# Designing a nanobody against an archaeal QdtA cupin protein

The target was the sugar 3,4-ketoisomerase QdtA cupin domain-containing protein from a Nitrosopumilaceae archaeon.

Target sequence: MKPPRVEDLPRRIDLERHVTRSTGDRAPNGHLTVVWRDWDEILDHPPRMVYLTSVDKGGRKGPHLHLRRNSYFLCTGGAVVFVIRTGGGYQEIKLSESDAAMVYVPRNFASAHVNISDGPSQVLALADLAWRPDDNEMENVEFDGYDWGKWAAGAG

Starting nanobody, numbered sequentially like the target: QVQLVETGGGLVQAGGSLRLSCAASGNIKSIYIYGWFRQAPGKQRELVAAIIDEDNIYYADSVKGRFTISRDNTKGSVYLQMNSLKPEDTAVYYCAAYTRRSYNRFRSYWGRGTQVTVSS

Structure prediction before any mutation:
């Protein structure tokens, strides 16, 4: 396997966010966060799958290793920490529903996310490759020696 | 519009340490990622370490636990602390800086490199 390029490293991607205003009095009334827009060049092509996934309090998704899929994750409810296995160990990236950011998990980087909030968590995902049956594209893996317990008991 | 100058290379015995420094000049506030690459004779250039911030650092498997990357955004500097050096770490080390053209696209800038030689 070739060494990764900088473009192929897991990372936080900050998103464009704007204050929105009432049409009447121009008072601030919320925000608009741009998750995907074709001319931002976040992905090489439009997403091939977009999905929501939830994790109950105290729960975790993964670790999973994708051999061909690149994924971009936004926290839409609660808070999570993404744990990504890298060449130097594990990278930990927290996201909450208030963050205008995604976590980029490229193919060949095994990852998991842990709910670190006091209630359920929800993550929106953009993927450049759709799930298909019998594709053998995703593997379950273990993070040997990783202390998942540090996120327990309302960590966050 | 970014220029990079590496310093700190040299000859060191196996087990020794070196600290590489890279000074960026020009539009240093636009630098999103710094990286250190190395190229040994007869081998392809490889990414050794990269840093966005203290929470977003990558190391190649071959240097994990021995090398530490850090950056100083005020000075526009990036450092590579190399400990427990081995003869296989012998290479020309290049500093690289990346500015964003878009969210996942970068323009890269490169130093001219500094030689690190580790003798047994």

All structures and binding effects here came from computer predictions, and none was measured.

## 1. Positions 32, 104 and 106

With Y to N at position 32 (CDR1), N to L at 104 and F to P at 106 (both CDR3), the binder was predicted to fall far short of the starting design. Originally, Y32 hydrogen-bonded to the backbone of target R12, N104 bonded to target R11, Y72 and the I42 backbone, and F106 lay against target E7 and R11. The variant could not be placed reliably, and the loss could not be assigned to one substitution.

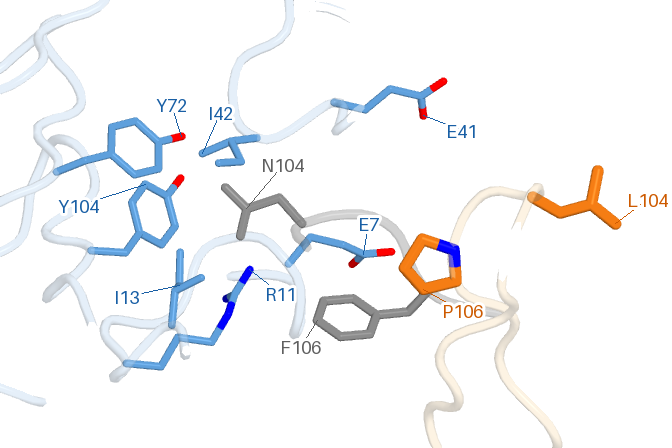
N to L at 104 and F to P at 106, overlaid on the earlier pose near target E7, R11, I42 and Y72, with old side chains gray, new ones orange and target residues blue. Here and below, any dashes link polar atoms that lie close in one sampled model; some don't hold up in repeat predictions, and the text doesn't count them.

## 2. Positions 54 and 104

Pairing E to D at position 54 (CDR2) with N to H at 104 strengthened the predicted interaction, giving a new working design. Neither acid at 54 made lasting contact. H104 kept the asparagine's hydrogen bonds, added another to the backbone of target D44, and nestled against target L43, D44, Y72 and Y104. A polar ring that both bonds and fills space was the likelier source of the gain.

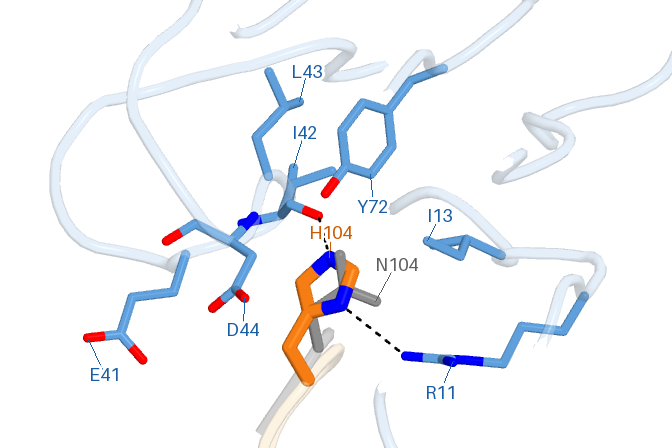
N to H at 104, with target R11, I42, L43, D44 and Y72.

## 3. Positions 52, 57 and 98

Given I to L at position 52 and I to K at 57 in CDR2, plus Y to F at 98 in CDR3, predicted binding rose, and all three were kept. L52 still touched target R11 but lost L9. Where I57 had grazed target T86, the K57 backbone bonded to target Q91. F98 stayed against target V6, now joined by binder F106. No single substitution could be credited.

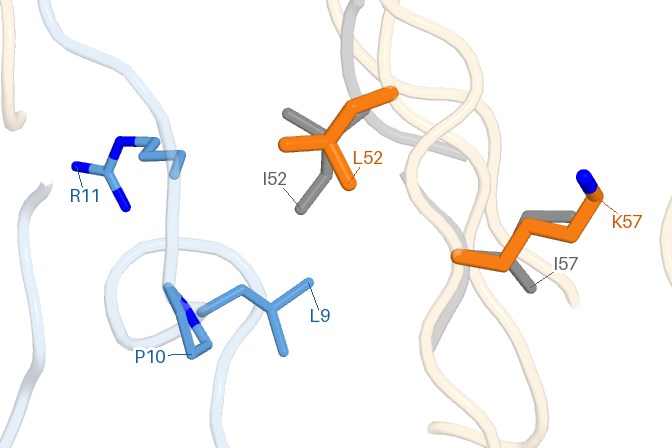
I to L at 52 and I to K at 57, with target L9, P10 and R11.

## 4. Position 102

S to R at position 102, in CDR3, disfavored binding in the model and was discarded. Serine had brushed target E41, and arginine only brushed D40. Binder R105 gained a salt bridge to target E41, but binder Y103 and H104 lost hydrogen bonds to target R11 and D44, respectively. The bulkier side chain may have unsettled the loop.

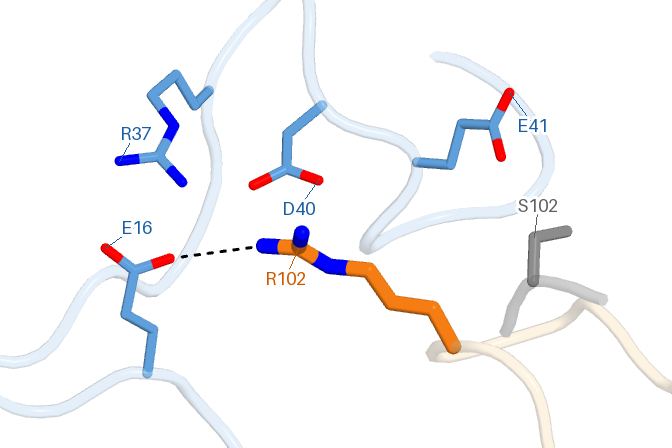
S to R at 102, with target D40 and E41.

## 5. Positions 53, 98 and 104

Carrying D to L at position 53 (CDR2), F to Y at 98 and H to F at 104, the binder was expected to badly underperform the working design. Position 53 stayed out of contact, and 98 stayed on target V6. F104 sat among target I13, D40, E41, I42, Y72 and M102 without the histidine's hydrogen bonds, suggesting that a ring needed polar atoms to suit this site.

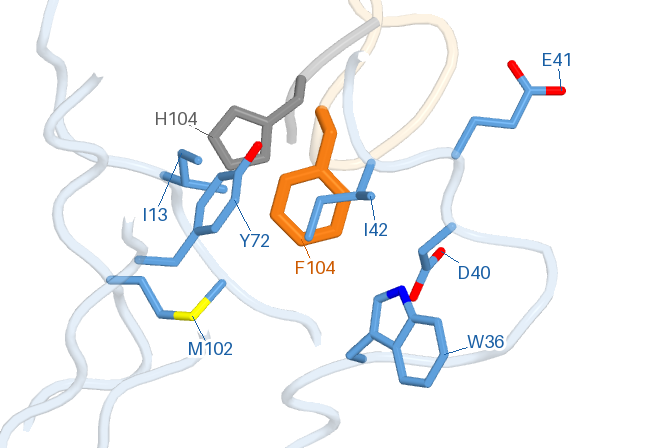
H to F at 104, with the old binder overlaid on the new pose near target I13, I42, Y72 and M102.

## 6. Positions 52 and 100

Together, L to Y at position 52 and R to K at 100 (CDR3) strengthened the modelled interaction, and both entered the working design. Position 100 had no stable contact either way. Leucine had rested on target R11, whereas Y52 reached L9 and Q91 and hydrogen-bonded to Q91 and the P10 backbone, probably helped by its length and hydroxyl. Binder Y59 also gained a backbone bond with target T86, and binder R105 a salt bridge with target E41.

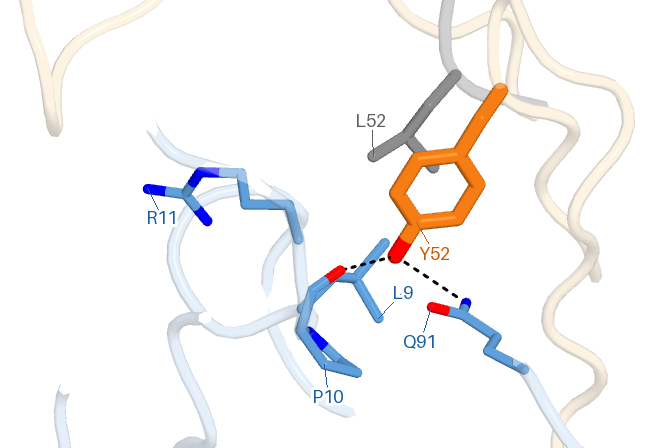
L to Y at 52, with target L9, P10, R11 and Q91.

## 7. Positions 32, 102 and 105

Predicted binding dropped sharply with Y to W at position 32, S to H at 102 and R to K at 105 (CDR3). W32 still met target R11, K105 still paired with target E41, and H102 lost serine's faint touch there. Binder F37 and L47 left target V6, and binder Y52 lost its bond to target Q91. These distant changes hinted at a shifted pose, with no clear culprit.

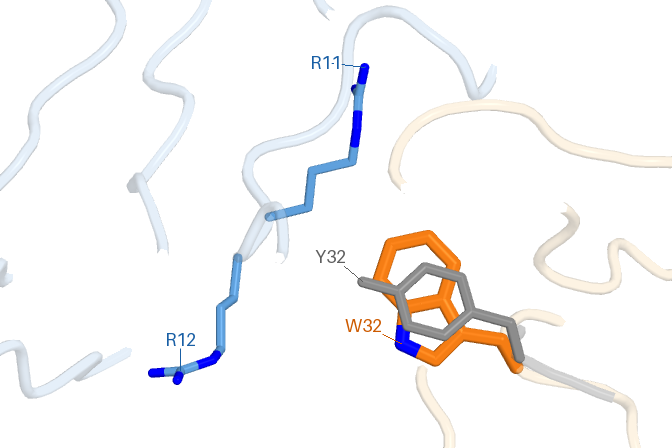
Y to W at 32, with target R11 and R12.

## 8. Positions 103 and 105

Within CDR3, Y to F at position 103 and R to E at 105 strongly disfavored predicted binding. F103 kept its backbone bond to target R11 and its contact with I13 and I42, but lost E41. E105 gave up the salt bridge to that same glutamate. Placing an acid near the target's acidic D40, E41 and D44 plausibly hurt, although the missing hydroxyl could also have mattered.

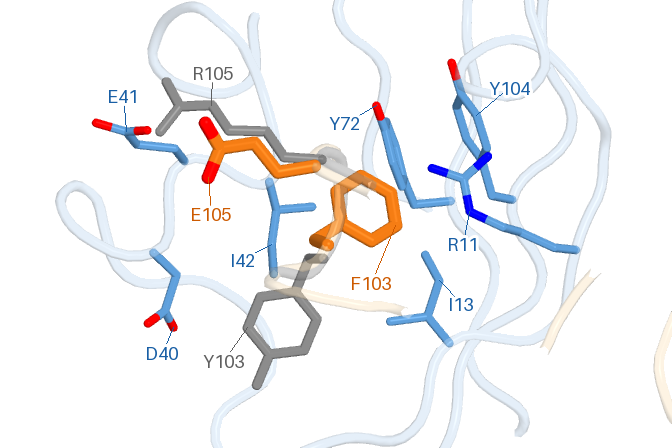
Y to F at 103 and R to E at 105, with target R11, I13, E41 and I42.

## 9. Position 106

With F to S at position 106, the binder was predicted to trail the working design by a wide margin. The phenyl ring had covered target V6, E7 and R11, and without it the model found no trustworthy placement. This lone substitution suggested that the patch needed a large nonpolar surface.

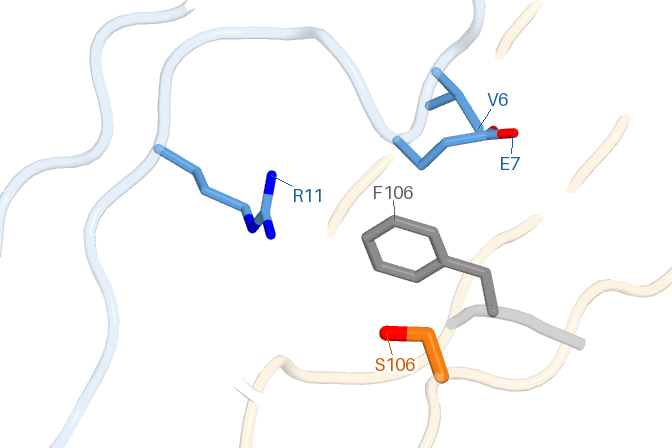
F to S at 106, with target V6, E7 and R11.

## 10. Positions 32 and 58

Y to Q at both position 32 and position 58 (CDR2) greatly weakened the computed interaction. Y32 had leaned on target R11, and Y58 on target P4, L9, T86 and F109. The new pose was too uncertain to read, but flexible, polar glutamine was probably a poor replacement for at least one ring.

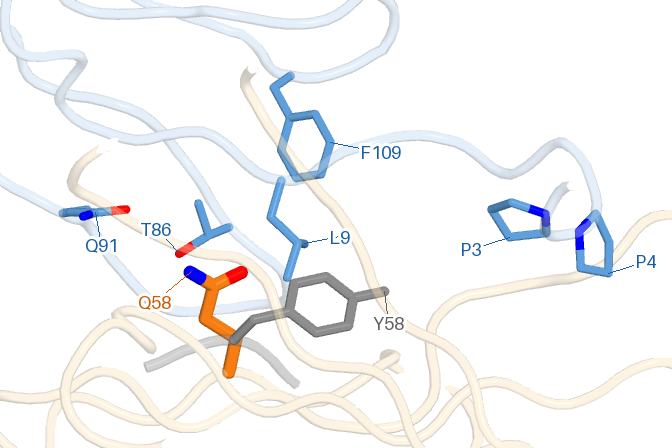
Y to Q at 58, with target P4, L9, T86 and F109.

## 11. Positions 58 and 103

Given Y to H at positions 58 and 103, expected binding fell steeply. H58 retained target L9 and F109 but lost P4 and T86. H103 held on to target R11, I13 and I42 but lost E41, which bonded to binder S102 instead. The smaller, more polar rings appeared to cover these surfaces less well, though their effects could not be separated.

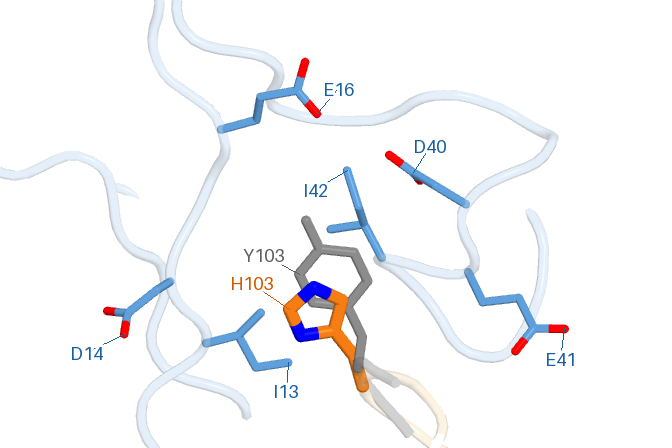
Y to H at 103, with target I13, E41 and I42.

## 12. Position 59

Y to L at position 59, in CDR2, favored binding in the model and joined the working design. Leucine preserved the backbone-to-backbone bond with target T86 and touched both G87 and G88, where tyrosine had touched only G88. Its branched shape may have fitted this glycine-rich loop more snugly. The gain came even though binder Y52 lost its bond to target Q91.

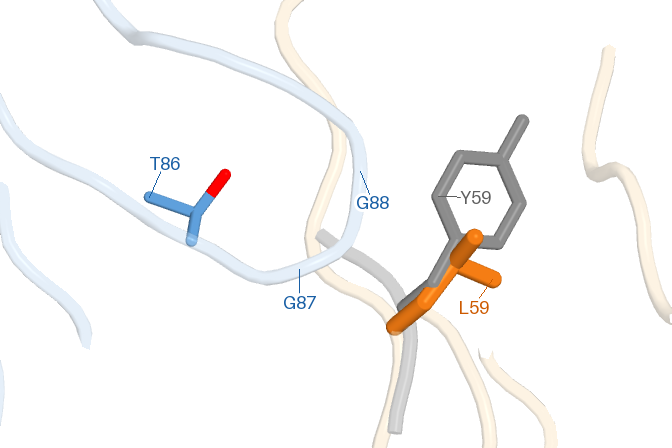
Y to L at 59, with target T86, G87 and G88.

## 13. Positions 59, 105 and 106

With L to A at position 59, R to K at 105 and F to V at 106, the binder was predicted to do far worse than the working design. K105 kept the salt bridge to target E41. However, A59 lost the bond with target T86 and merely skimmed G87, while V106 only skimmed target E7. Shrinking these nonpolar side chains probably left gaps at both ends of the interface.

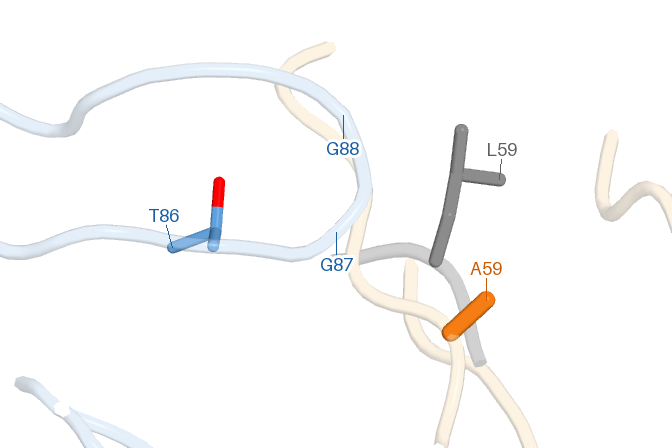
L to A at 59, with target T86, G87 and G88.

## 14. Positions 52, 104 and 106

Combining Y to F at position 52, H to V at 104 and F to L at 106 markedly weakened the predicted interaction. F52 touched target L9 and R11 but had no hydroxyl for the P10 backbone. V104 met target I13, I42 and Y72, but hydrogen-bonded only through its backbone, to R11. L106 hardly reached target V6 and R11. Any of these losses could have contributed.

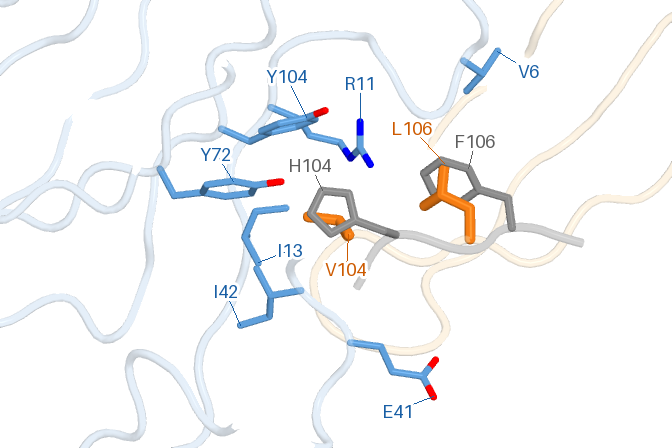
H to V at 104 and F to L at 106, with target V6, R11, I42 and Y72.

## 15. Positions 32 and 52

Modelled binding dropped a long way with Y to I at position 32 and Y to F at 52. I32 lost touch with target R11, and F52 again traded the bond to target P10 for contact with L9 and R11. Binder K57 and L59 both lost their bonds to target T86, with L59 switching to G88, as though CDR2 had slipped.

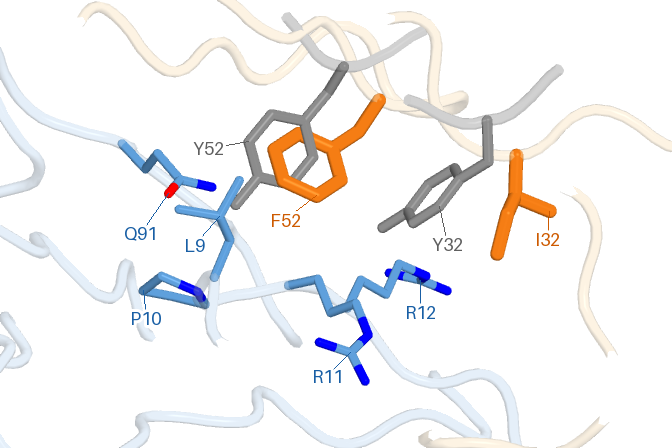
Y to F at 52 and Y to I at 32, with target L9, P10 and R11.

## 16. Position 58

Y to W at position 58 heavily disfavored predicted binding. Tryptophan kept target P4, L9 and F109 and added T86, while binder H104 stopped resting against target D44. The contacts did not explain so large a drop.

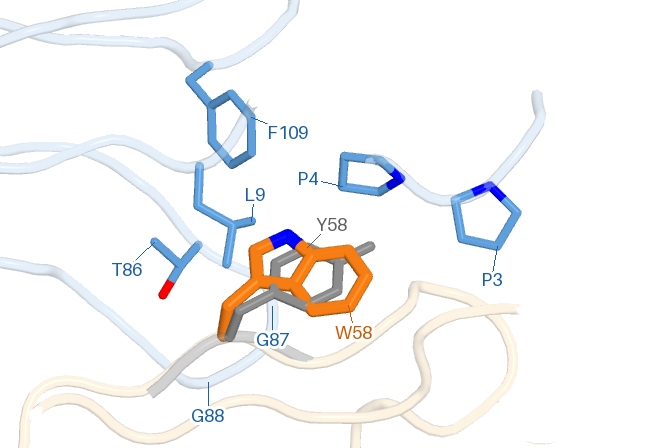
Y to W at 58, with target P4, L9, T86 and F109.

## 17. Position 56

With N to F at position 56, in CDR2, the binder was expected to underperform the working design. Asparagine had sat against target Q91, and phenylalanine reached E92 as well. A greasy ring may have been a poor match for these polar neighbors.

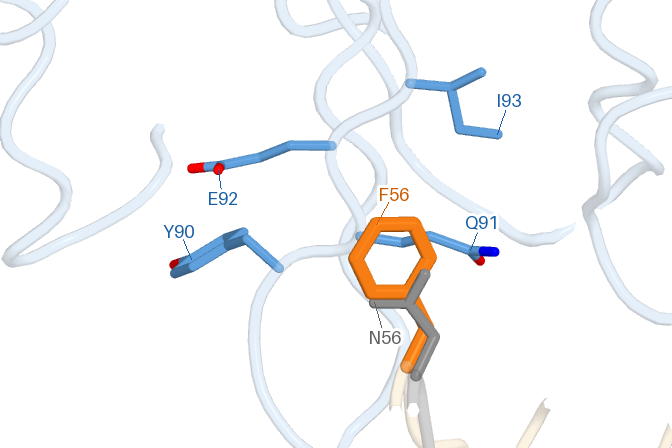
N to F at 56, with target Q91 and E92.

## The final design

Variant 12 was the best overall, with a confidently modelled interface and far better predicted binding than the start. It differed by carrying Y52, D54, K57, L59, F98, K100 and H104.

Final sequence: QVQLVETGGGLVQAGGSLRLSCAASGNIKSIYIYGWFRQAPGKQRELVAAIYDDDNKYLADSVKGRFTISRDNTKGSVYLQMNSLKPEDTAVYYCAAFTKRSYHRFRSYWGRGTQVTVSS

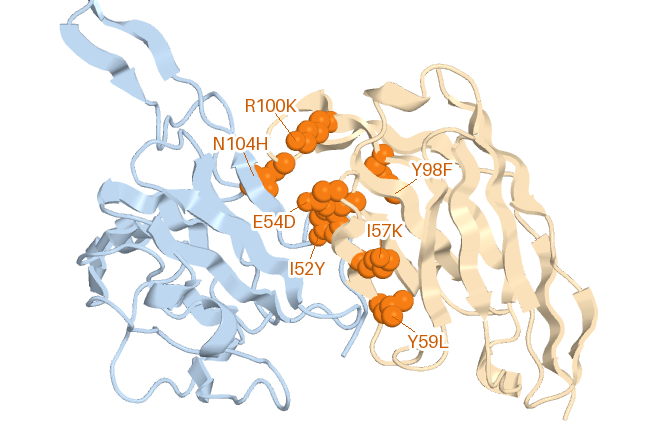
The final complex, with the target pale blue, the binder pale orange and side chains that differ from the start as orange spheres.

## What this target wants

In CDR3, the predictions favored a hydrogen-bonding ring at binder position 104, with histidine reaching target R11, Y72 and the I42 and D44 backbones. They also favored phenylalanine at 106 over target V6, E7 and R11, tyrosine at 103 against target I13 and I42, and arginine at 105 opposite target E41.

Elsewhere, they favored tyrosine at 32 beside target R11, at 52 for the target's P10 backbone, and at 58 against target P4, L9 and F109. Leucine at 59 suited the target's T86 to G88 loop.

The clearest things to avoid, each tested alone, were serine at 106, tryptophan at 58, arginine at 102 and phenylalanine at 56. Nonpolar residues at 104, an acid at 105 and replacements for Y32 or Y103 appeared only in disfavored combinations, so those warnings were less certain.